# Mutating a nanobody against the PLAT domain of lipoxygenase 3

A phenylalanine, second to last in the chain, offered an aromatic surface at the modelled binding site on the PLAT domain of Arabidopsis thaliana chloroplastic lipoxygenase 3. All structures and outcomes here were computed rather than measured, and real binding may differ.

Target: VRAVVTVRNKNKEDLKETLVKHLDAFADKIGRNIVLELISTQLDPKTKLPKKSNAAVLKDWSKKSKTKAERVHYTAEFTVDAAFGSPGAITVMNKHQKEFFLESITIEGFALGPVHFPCNSWVQSQKDHPDKRIFFT

Starting nanobody: QWQLVESGGGLVQAGGSLRLSCTASGFTYPLFAMGWYRQTAGNEREWVAFIFLGNILLYADSVEGRFTISRDNAKNTVYLQMNSLKPEDTAVYYCAASRRRITSLRDPEYWGQGTPVTVSS

Co-folded model of the target and the binder:
Amino acid sequence: VRAVVTVRNKNKEDLKETLVKHLDAFADKIGRNIVLELISTQLDPKTKLPKKSNAAVLKDWSKKSKTKAERVHYTAEFTVDAAFGSPGAITVMNKHQKEFFLESITIEGFALGPVHFPCNSWVQSQKDHPDKRIFFT
Amino acid sequence: QWQLVESGGGLVQAGGSLRLSCTASGFTYPLFAMGWYRQTAGNEREWVAFIFLGNILLYADSVEGRFTISRDNAKNTVYLQMNSLKPEDTAVYYCAASRRRITSLRDPEYWGQGTPVTVSS
């Protein structure tokens, strides 16, 4: 199951932004970038705990974040079993220093078709805002 | 005017259980989210558990498996069943609610008065 994440570019440049790009590029090397987790509308029938996907990391952030396009698409892959059910929420954790504007997330690969999360929100760095961000369908 | 009224706090020995309740009244809209935060002395409030429309549940890592959030729609009440309590669970517990879809667990729109919970060793 694959997420297609649409981010809108912000064209503001200063010295602080240049330093943040170096820190975020290093974070990508060690796998600390943008992390997603799906939450099912279904609970585990035995434990009654929420069913959650693995933590998925956005691919190619450093490469694609350099583009000038108004919208940039990133992908991440989830592993879910057949009993996962339908995703009802997605959490987003920004482990980079630089905030970004998250327009939407579309999940592909479910049997009933794609699932869309209209986010339209700034996602701040976990350093500044340590709580997870959560978005709904 | 609206109210969020908590009950169920108190003193309990480690390993024990408590059940907190929060009843919402006076809201003219359905609430999208209801949940619980807690605050220890000298620290910021931290979220504990939330229940959202569509039966989406979310727990803080420190309480998952020990605490259970549930809702009685007929009574407009949310419950927090706290089992296997530890001294570090000692805090003032606040009910919280939001009419809007919250995208951050830091800023619910409405807060209760808080109910103290003390877990002794």
């Amino acid at each position: 199951v694959r997420a297609v994440v649409t981010v809108r570019n912000k064209n503001k440049e200063d010295l602080k932004e240049t330093l943040v790009k170096h820190l975020d590029a290093f974070a990508d090397k060690i796998g600390r970038n943008i992390v997603l987790e799906l939450i099912s509308t279904q609970l585990d029938p035995k434990t009654k705990l929420p069913k959650k996907s693995n933590a998925a990391v956005l691919k190619d952030w450093s490469k694609k974040s350099k583009t000038k396009a108004e919208r940039v698409h990133y992908t991440a892959e989830f592993t879910v079993d057949a009993a996962f059910g339908s995703p009802g929420a997605i959490t987003v954790m920004n482990k980079h220093q630089k905030e970004f504007f998250l327009e939407s997330i579309t999940i592909e690969g479910f049997a009933l078709g794609p699932v869309h999360f209209p986010c339209n929100s700034w996602v701040q760095s976990q350093k500044d805002h340590p709580d997870k961000r959560i978005f709904f369908t | 005017q609206w109210q969020l009224v908590e009950s169920g706090g108190g003193l309990v020995q480690a390993g024990g259980s408590l059940r907190l309740s929060c009843t919402a009244s006076g809201f003219t809209y359905p609430l999208f989210a209801m949940g619980w935060y807690r605050q220890t002395a000298g620290n910021e409030r931290e979220w504990v558990a939330f229940i959202f429309l569509g039966n989406i549940l979310l727990y803080a890592d420190s309480v998952e498996g020990r605490f259970t959030i549930s809702r009685d729609n007929a009574k407009n009440t949310v419950y927090l069943q706290m089992n296997s309590l530890k001294p570090e669970d000692t805090a003032v517990y606040y009910c919280a609610a939001s009419r809007r879809r919250i995208t951050s667990l830091r800023d619910p729109e409405y807060w209760g008065q808080g109910t103290p919970v003390t877990v002794s060793s």

Numbering ran sequentially along each chain, without an antibody scheme. The phenylalanine, target F136, initially lay against binder F32, F52 and I56. In CDR2, L57 and Y59 covered target loop residues L43, L49 and P50. In CDR3, T103 hydrogen-bonded to target R133 and I134, and R106 formed a salt bridge with target D131.

## Candidate 1

Following F32->L and T103->W, predicted binding was reduced relative to the starting design. In CDR1, leucine lost the ring's contact with target F136. In CDR3, tryptophan only grazed target I134 and F136, giving up threonine's hydrogen bonds and its packing on F135. The indole may have been too bulky to lie along this strand. The starting design remained the current lead.

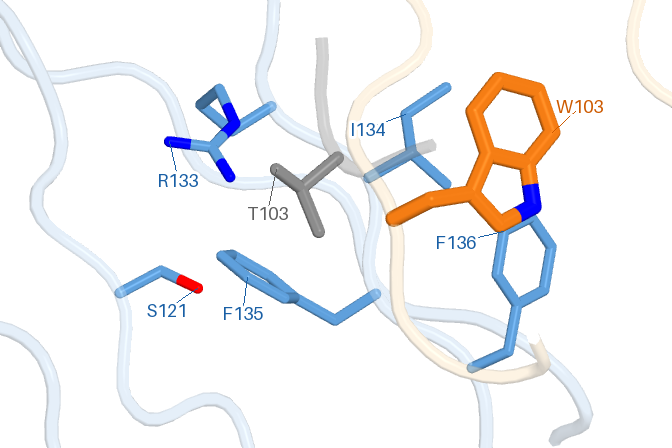
T103->W near target R133, I134, F135 and F136, with the old side chain gray, the new one orange and target residues blue. Here and below, any dashes link polar atoms that lie close in one sampled model; the description keeps to bonds found in a majority of the models.

## Candidate 2

The call for I102->T and S104->T was that predicted binding went down. Both sat in CDR3, where position 102 remained marginal and T104 no longer packed on target R133 as serine had. Between them, T103 lost its backbone hydrogen bond with target I134, suggesting that its pairing depended on its neighbours. Neither mutation was kept.

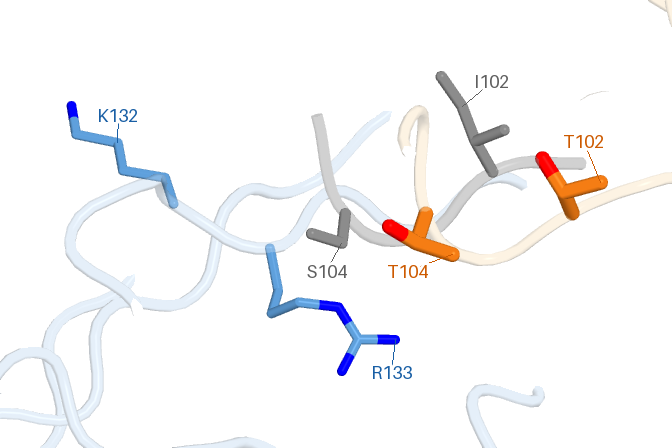
S104->T and I102->T, with target K132 and R133.

## Candidate 3

Next to the current lead, the F52->I and T103->V variant was predicted to bind slightly worse. In CDR2, I52 held target F136 but lost I134. Valine, shaped like threonine but lacking its hydroxyl, made no hydrogen bond to target R133. In a shifted pose it met P118 and paired with the F136 backbone, perhaps partly compensating. The candidate was dropped.

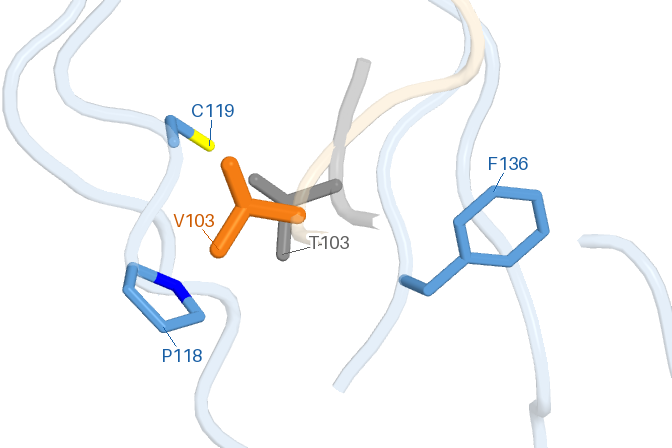
T103->V with target P118, C119 and F136, the old binder overlaid on the new pose.

## Candidate 4

The computed outcome of I102->L and S104->T was a slight loss of binding. L102 stayed as peripheral as isoleucine, while T104 kept the contact with target R133 and added H129. However, binder T103 lost its backbone bond to target I134 and its packing on F135, which may have outweighed the gain. The current lead stood.

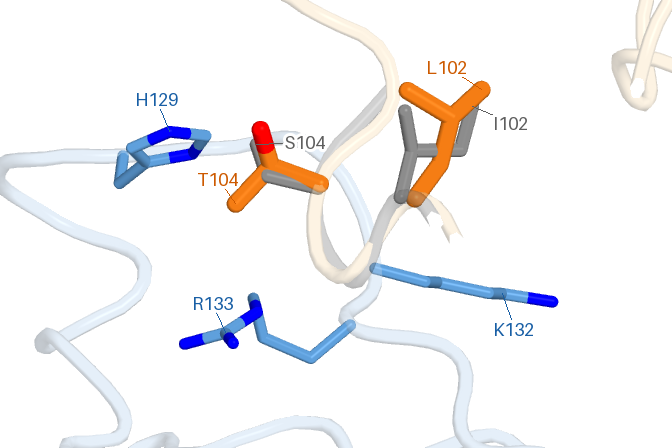
S104->T and I102->L, with target H129, K132 and R133.

## Candidate 5

Swapping in F32->I and L57->M left a far weaker predicted binder. F32 had rested on target F136, and L57 on target L43 and P50. The variant could not be placed reliably, so no new contacts explained why these hydrophobic exchanges cost so much. Both were discarded.

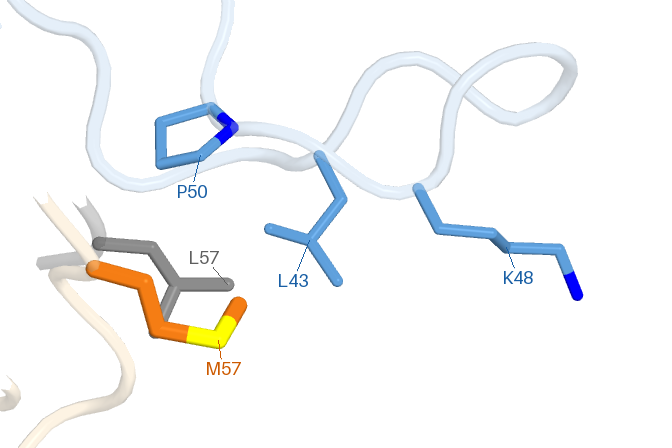
L57->M with target L43, K48 and P50.

## Candidate 6

The F52->W and R106->N variant was compared with the current lead, and its predicted binding was judged worse. Its pose was uncertain. Tryptophan may have crowded the space F52 had filled beside target I134 and F136, and neutral asparagine could not reproduce the salt bridge to target D131. Neither was carried forward.

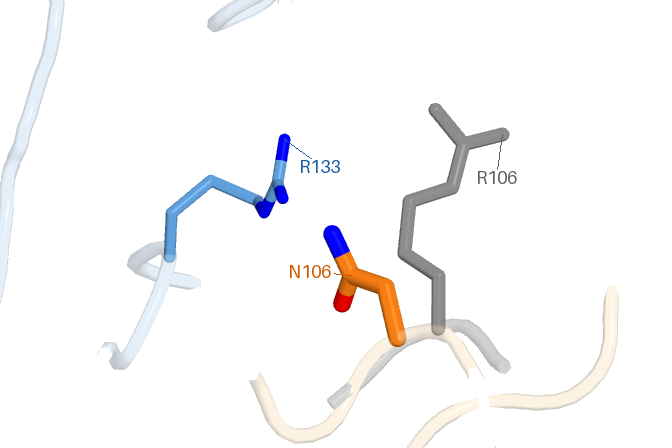
R106->N with target R133, the old binder overlaid on the new pose.

## Candidate 7

Following Y59->L and L105->I, modelled binding was greatly reduced. Y59 had covered target L49 and P50, whereas L105 in CDR3 had only brushed D131, K132 and I134. Aromatic rings often pack well against proline, so losing tyrosine was a plausible cause, but no dependable pose emerged to support this. The current lead was unchanged.

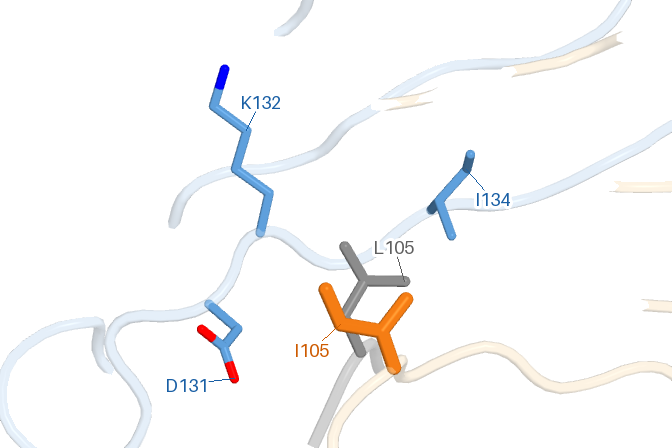
L105->I with target D131, K132 and I134.

## Candidate 8

For Y29->G, F32->P, I102->G and T103->G, the prediction was that binding went down. Position 29 in CDR1 stayed off the interface, and P32 lost target F136. The pose moved, with G102 and G103 pairing with the backbone of target T137 and F136, respectively. Those bonds may not have repaid the lost packing and the flexibility that glycine adds. The set was dropped.

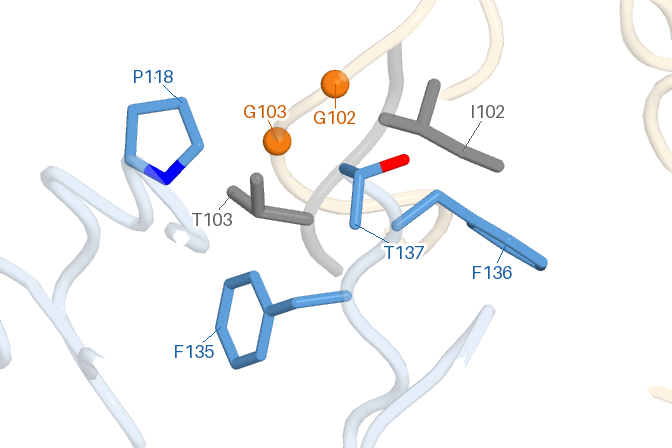
T103->G and I102->G with target P118, F135, F136 and T137, the old binder overlaid on the new pose.

## Candidate 9

Against the current lead, the F52->Y and S104->T variant was predicted to bind better. Y52 kept target F136 but left I134, which binder W47 and L58 now covered. Where serine had simply packed on target R133, T104 hydrogen-bonded to it and to the I134 backbone, and lay against F135.

CDR3 had slid along the strand: T103 released target R133 and paired with the F136 backbone, while L105 paired with that of I134. Since S104->T had also appeared in losing candidates, any benefit from it seemed to depend on context. This became the current lead.

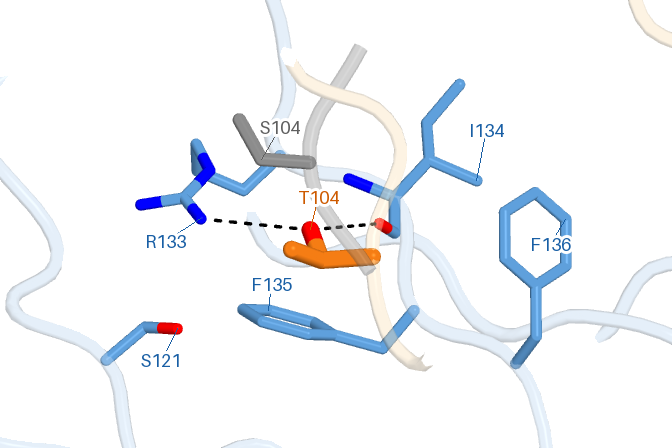
S104->T with target R133, I134, F135 and F136, the old binder overlaid on the new pose.

## Candidate 10

The expected outcome of M34->S, N55->G, I102->G and T103->S was a large loss of binding. In the current lead, N55 touched target T41, I102 and T103 engaged target F136, and M34 in CDR1 made no lasting contact. The variant had no trustworthy pose. Trimming side chains across all the CDRs may have loosened them, and the mutations were discarded.

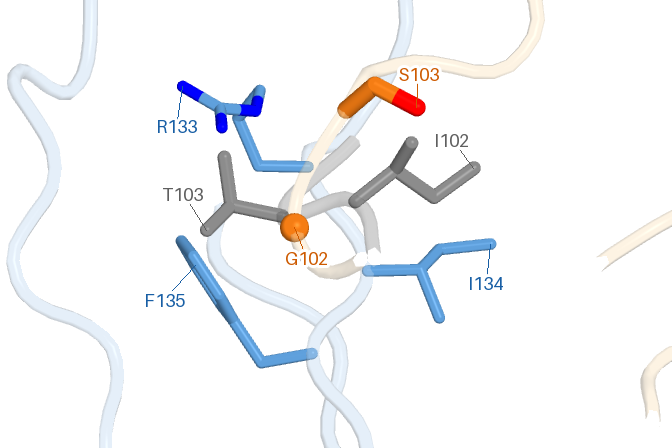
T103->S and I102->G with target R133, I134 and F135, the old binder overlaid on the new pose.

## Candidate 11

Introducing L53->P and T103->S made the nanobody a much weaker binder in the prediction. Position 53 had no stable target contact before or after, though proline could have distorted CDR2. The pose shifted, and S103 lost the backbone pairing with target F136, merely skimming I134. Serine favors an extended backbone less than threonine does, which may have contributed. Neither mutation was retained.

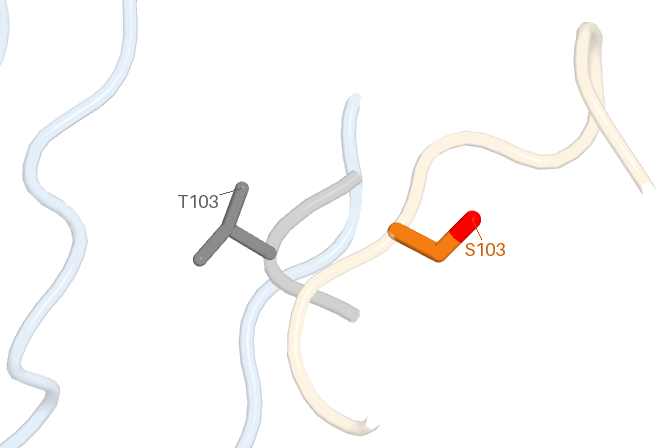
T103->S, the old binder overlaid on the new pose, with no target residue near enough to draw.

## Candidate 12

The Y52->F and L105->F variant was weighed against the current lead, and its computed binding came out worse. F52 regained target I134 alongside F136. F105 still touched I134 but lost leucine's backbone bond to it and the packing on F136. The pose changed and binder T103 returned to target R133, suggesting that CDR3 had slipped toward its original alignment. The current lead stayed.

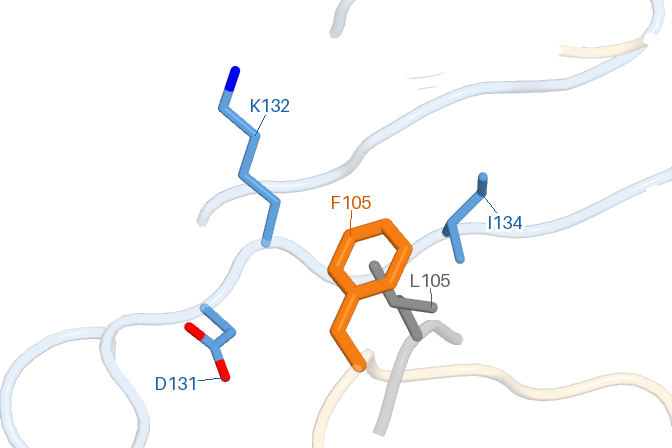
L105->F with target D131, K132 and I134, the old binder overlaid on the new pose.

## Candidate 13

Following L53->A, T104->S, L105->Q and P108->F, predicted binding was enhanced. Q105 kept the backbone pairing with target I134, traded packing on F136 for R133, and added hydrogen bonds to the K132 and I134 backbone. Its amide could satisfy exposed backbone groups as leucine could not.

S104 retained target R133 and F135 but lost its bond to I134. Positions 53 and 108 remained without steady contacts. Glutamine offered the most visible explanation, though it was not tested alone. All four mutations entered the current lead.

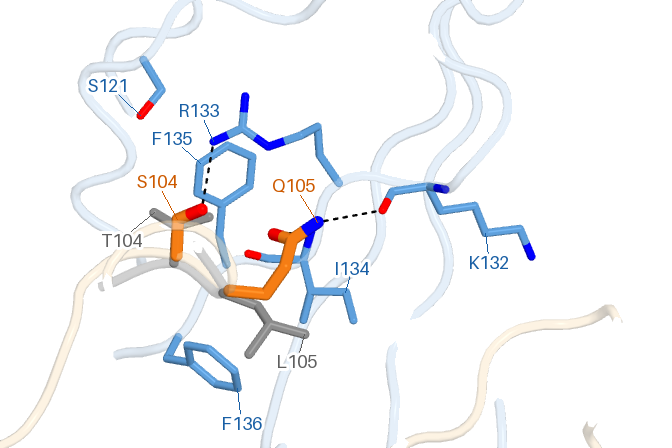
L105->Q and T104->S with target K132, R133, I134 and F135.

## Candidate 14

The call for L57->M and T103->F was that modelled binding fell sharply. M57 still touched target L43. F103 kept the backbone bond with target F136 and exchanged C119 for P118 and T137. Elsewhere, binder W47 and R101 lost hydrogen bonds to target K132 and T137, and Y59 left target P50. These modest changes did not readily explain so large a drop. The candidate was set aside.

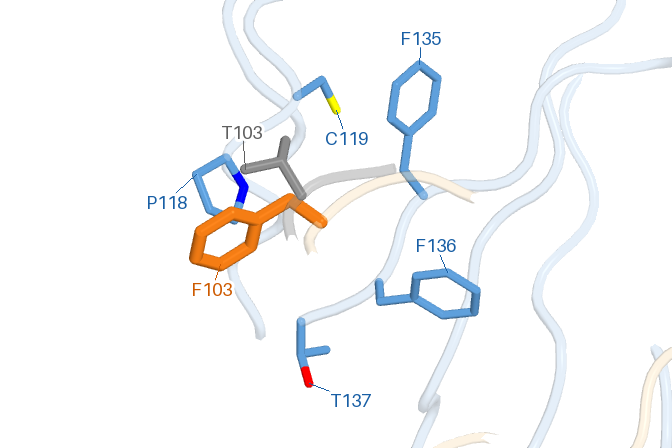
T103->F with target P118, C119, F136 and T137.

## Candidate 15

Next to the current lead, the Y52->F and L58->Y variant was expected to bind better. Position 52 rested on target F136 with or without its hydroxyl. In CDR2, Y58 preserved leucine's contacts with target I39, I134 and F136, reached A89, and hydrogen-bonded to the G88 backbone. Tyrosine plausibly suited a hydrophobic patch with a polar rim, although the mutations were not separated. Both were kept.

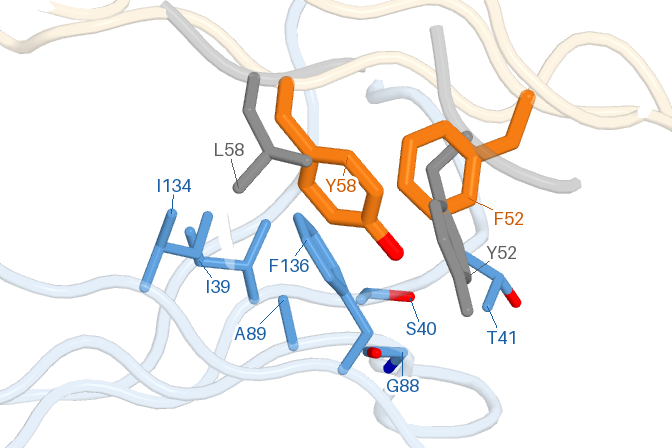
L58->Y and Y52->F with target I39, G88, A89, I134 and F136.

## The final design

Candidate 15 was the best overall, with a confidently modelled interface and far better predicted binding than the start. Positions 52 and 104 had reverted, leaving L53->A, L58->Y, L105->Q and P108->F as the net mutations.

Final nanobody: QWQLVESGGGLVQAGGSLRLSCTASGFTYPLFAMGWYRQTAGNEREWVAFIFAGNILYYADSVEGRFTISRDNAKNTVYLQMNSLKPEDTAVYYCAASRRRITSQRDFEYWGQGTPVTVSS

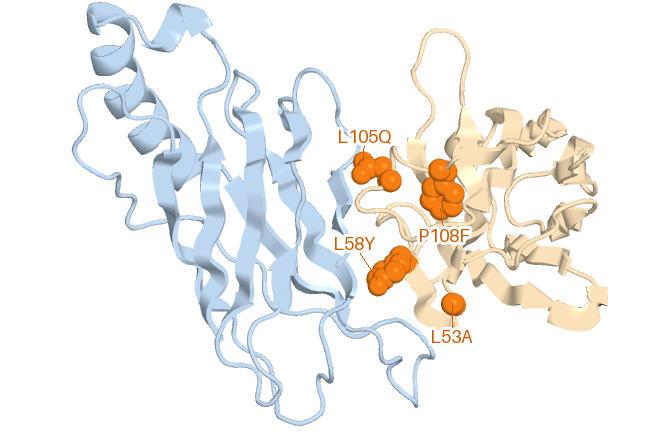
The final complex, with the target pale blue, the binder pale orange and side chains that differ from the start as orange spheres.

## What this target wants

The predictions favored hydrophobic cover for target I134 and F136, supplied by binder W47, F50, F52, Y58 and I102, with either phenylalanine or tyrosine serving at 52. Binder L57 and Y59 covered the target's L43, L49 and P50 loop, while acidic D61 and E64 paired with target K52.

They also favored a CDR3 hydrogen-bonded along the target's last strand: threonine at 103 pairing with F136, a small hydroxyl side chain at 104 meeting R133, and glutamine at 105 reaching the K132 and I134 backbone.

The predictions disfavored every candidate that replaced binder F32, I102 or T103, or put methionine at 57. Because mutations always came in groups, these were changes to avoid provisionally, with no single one shown to be responsible.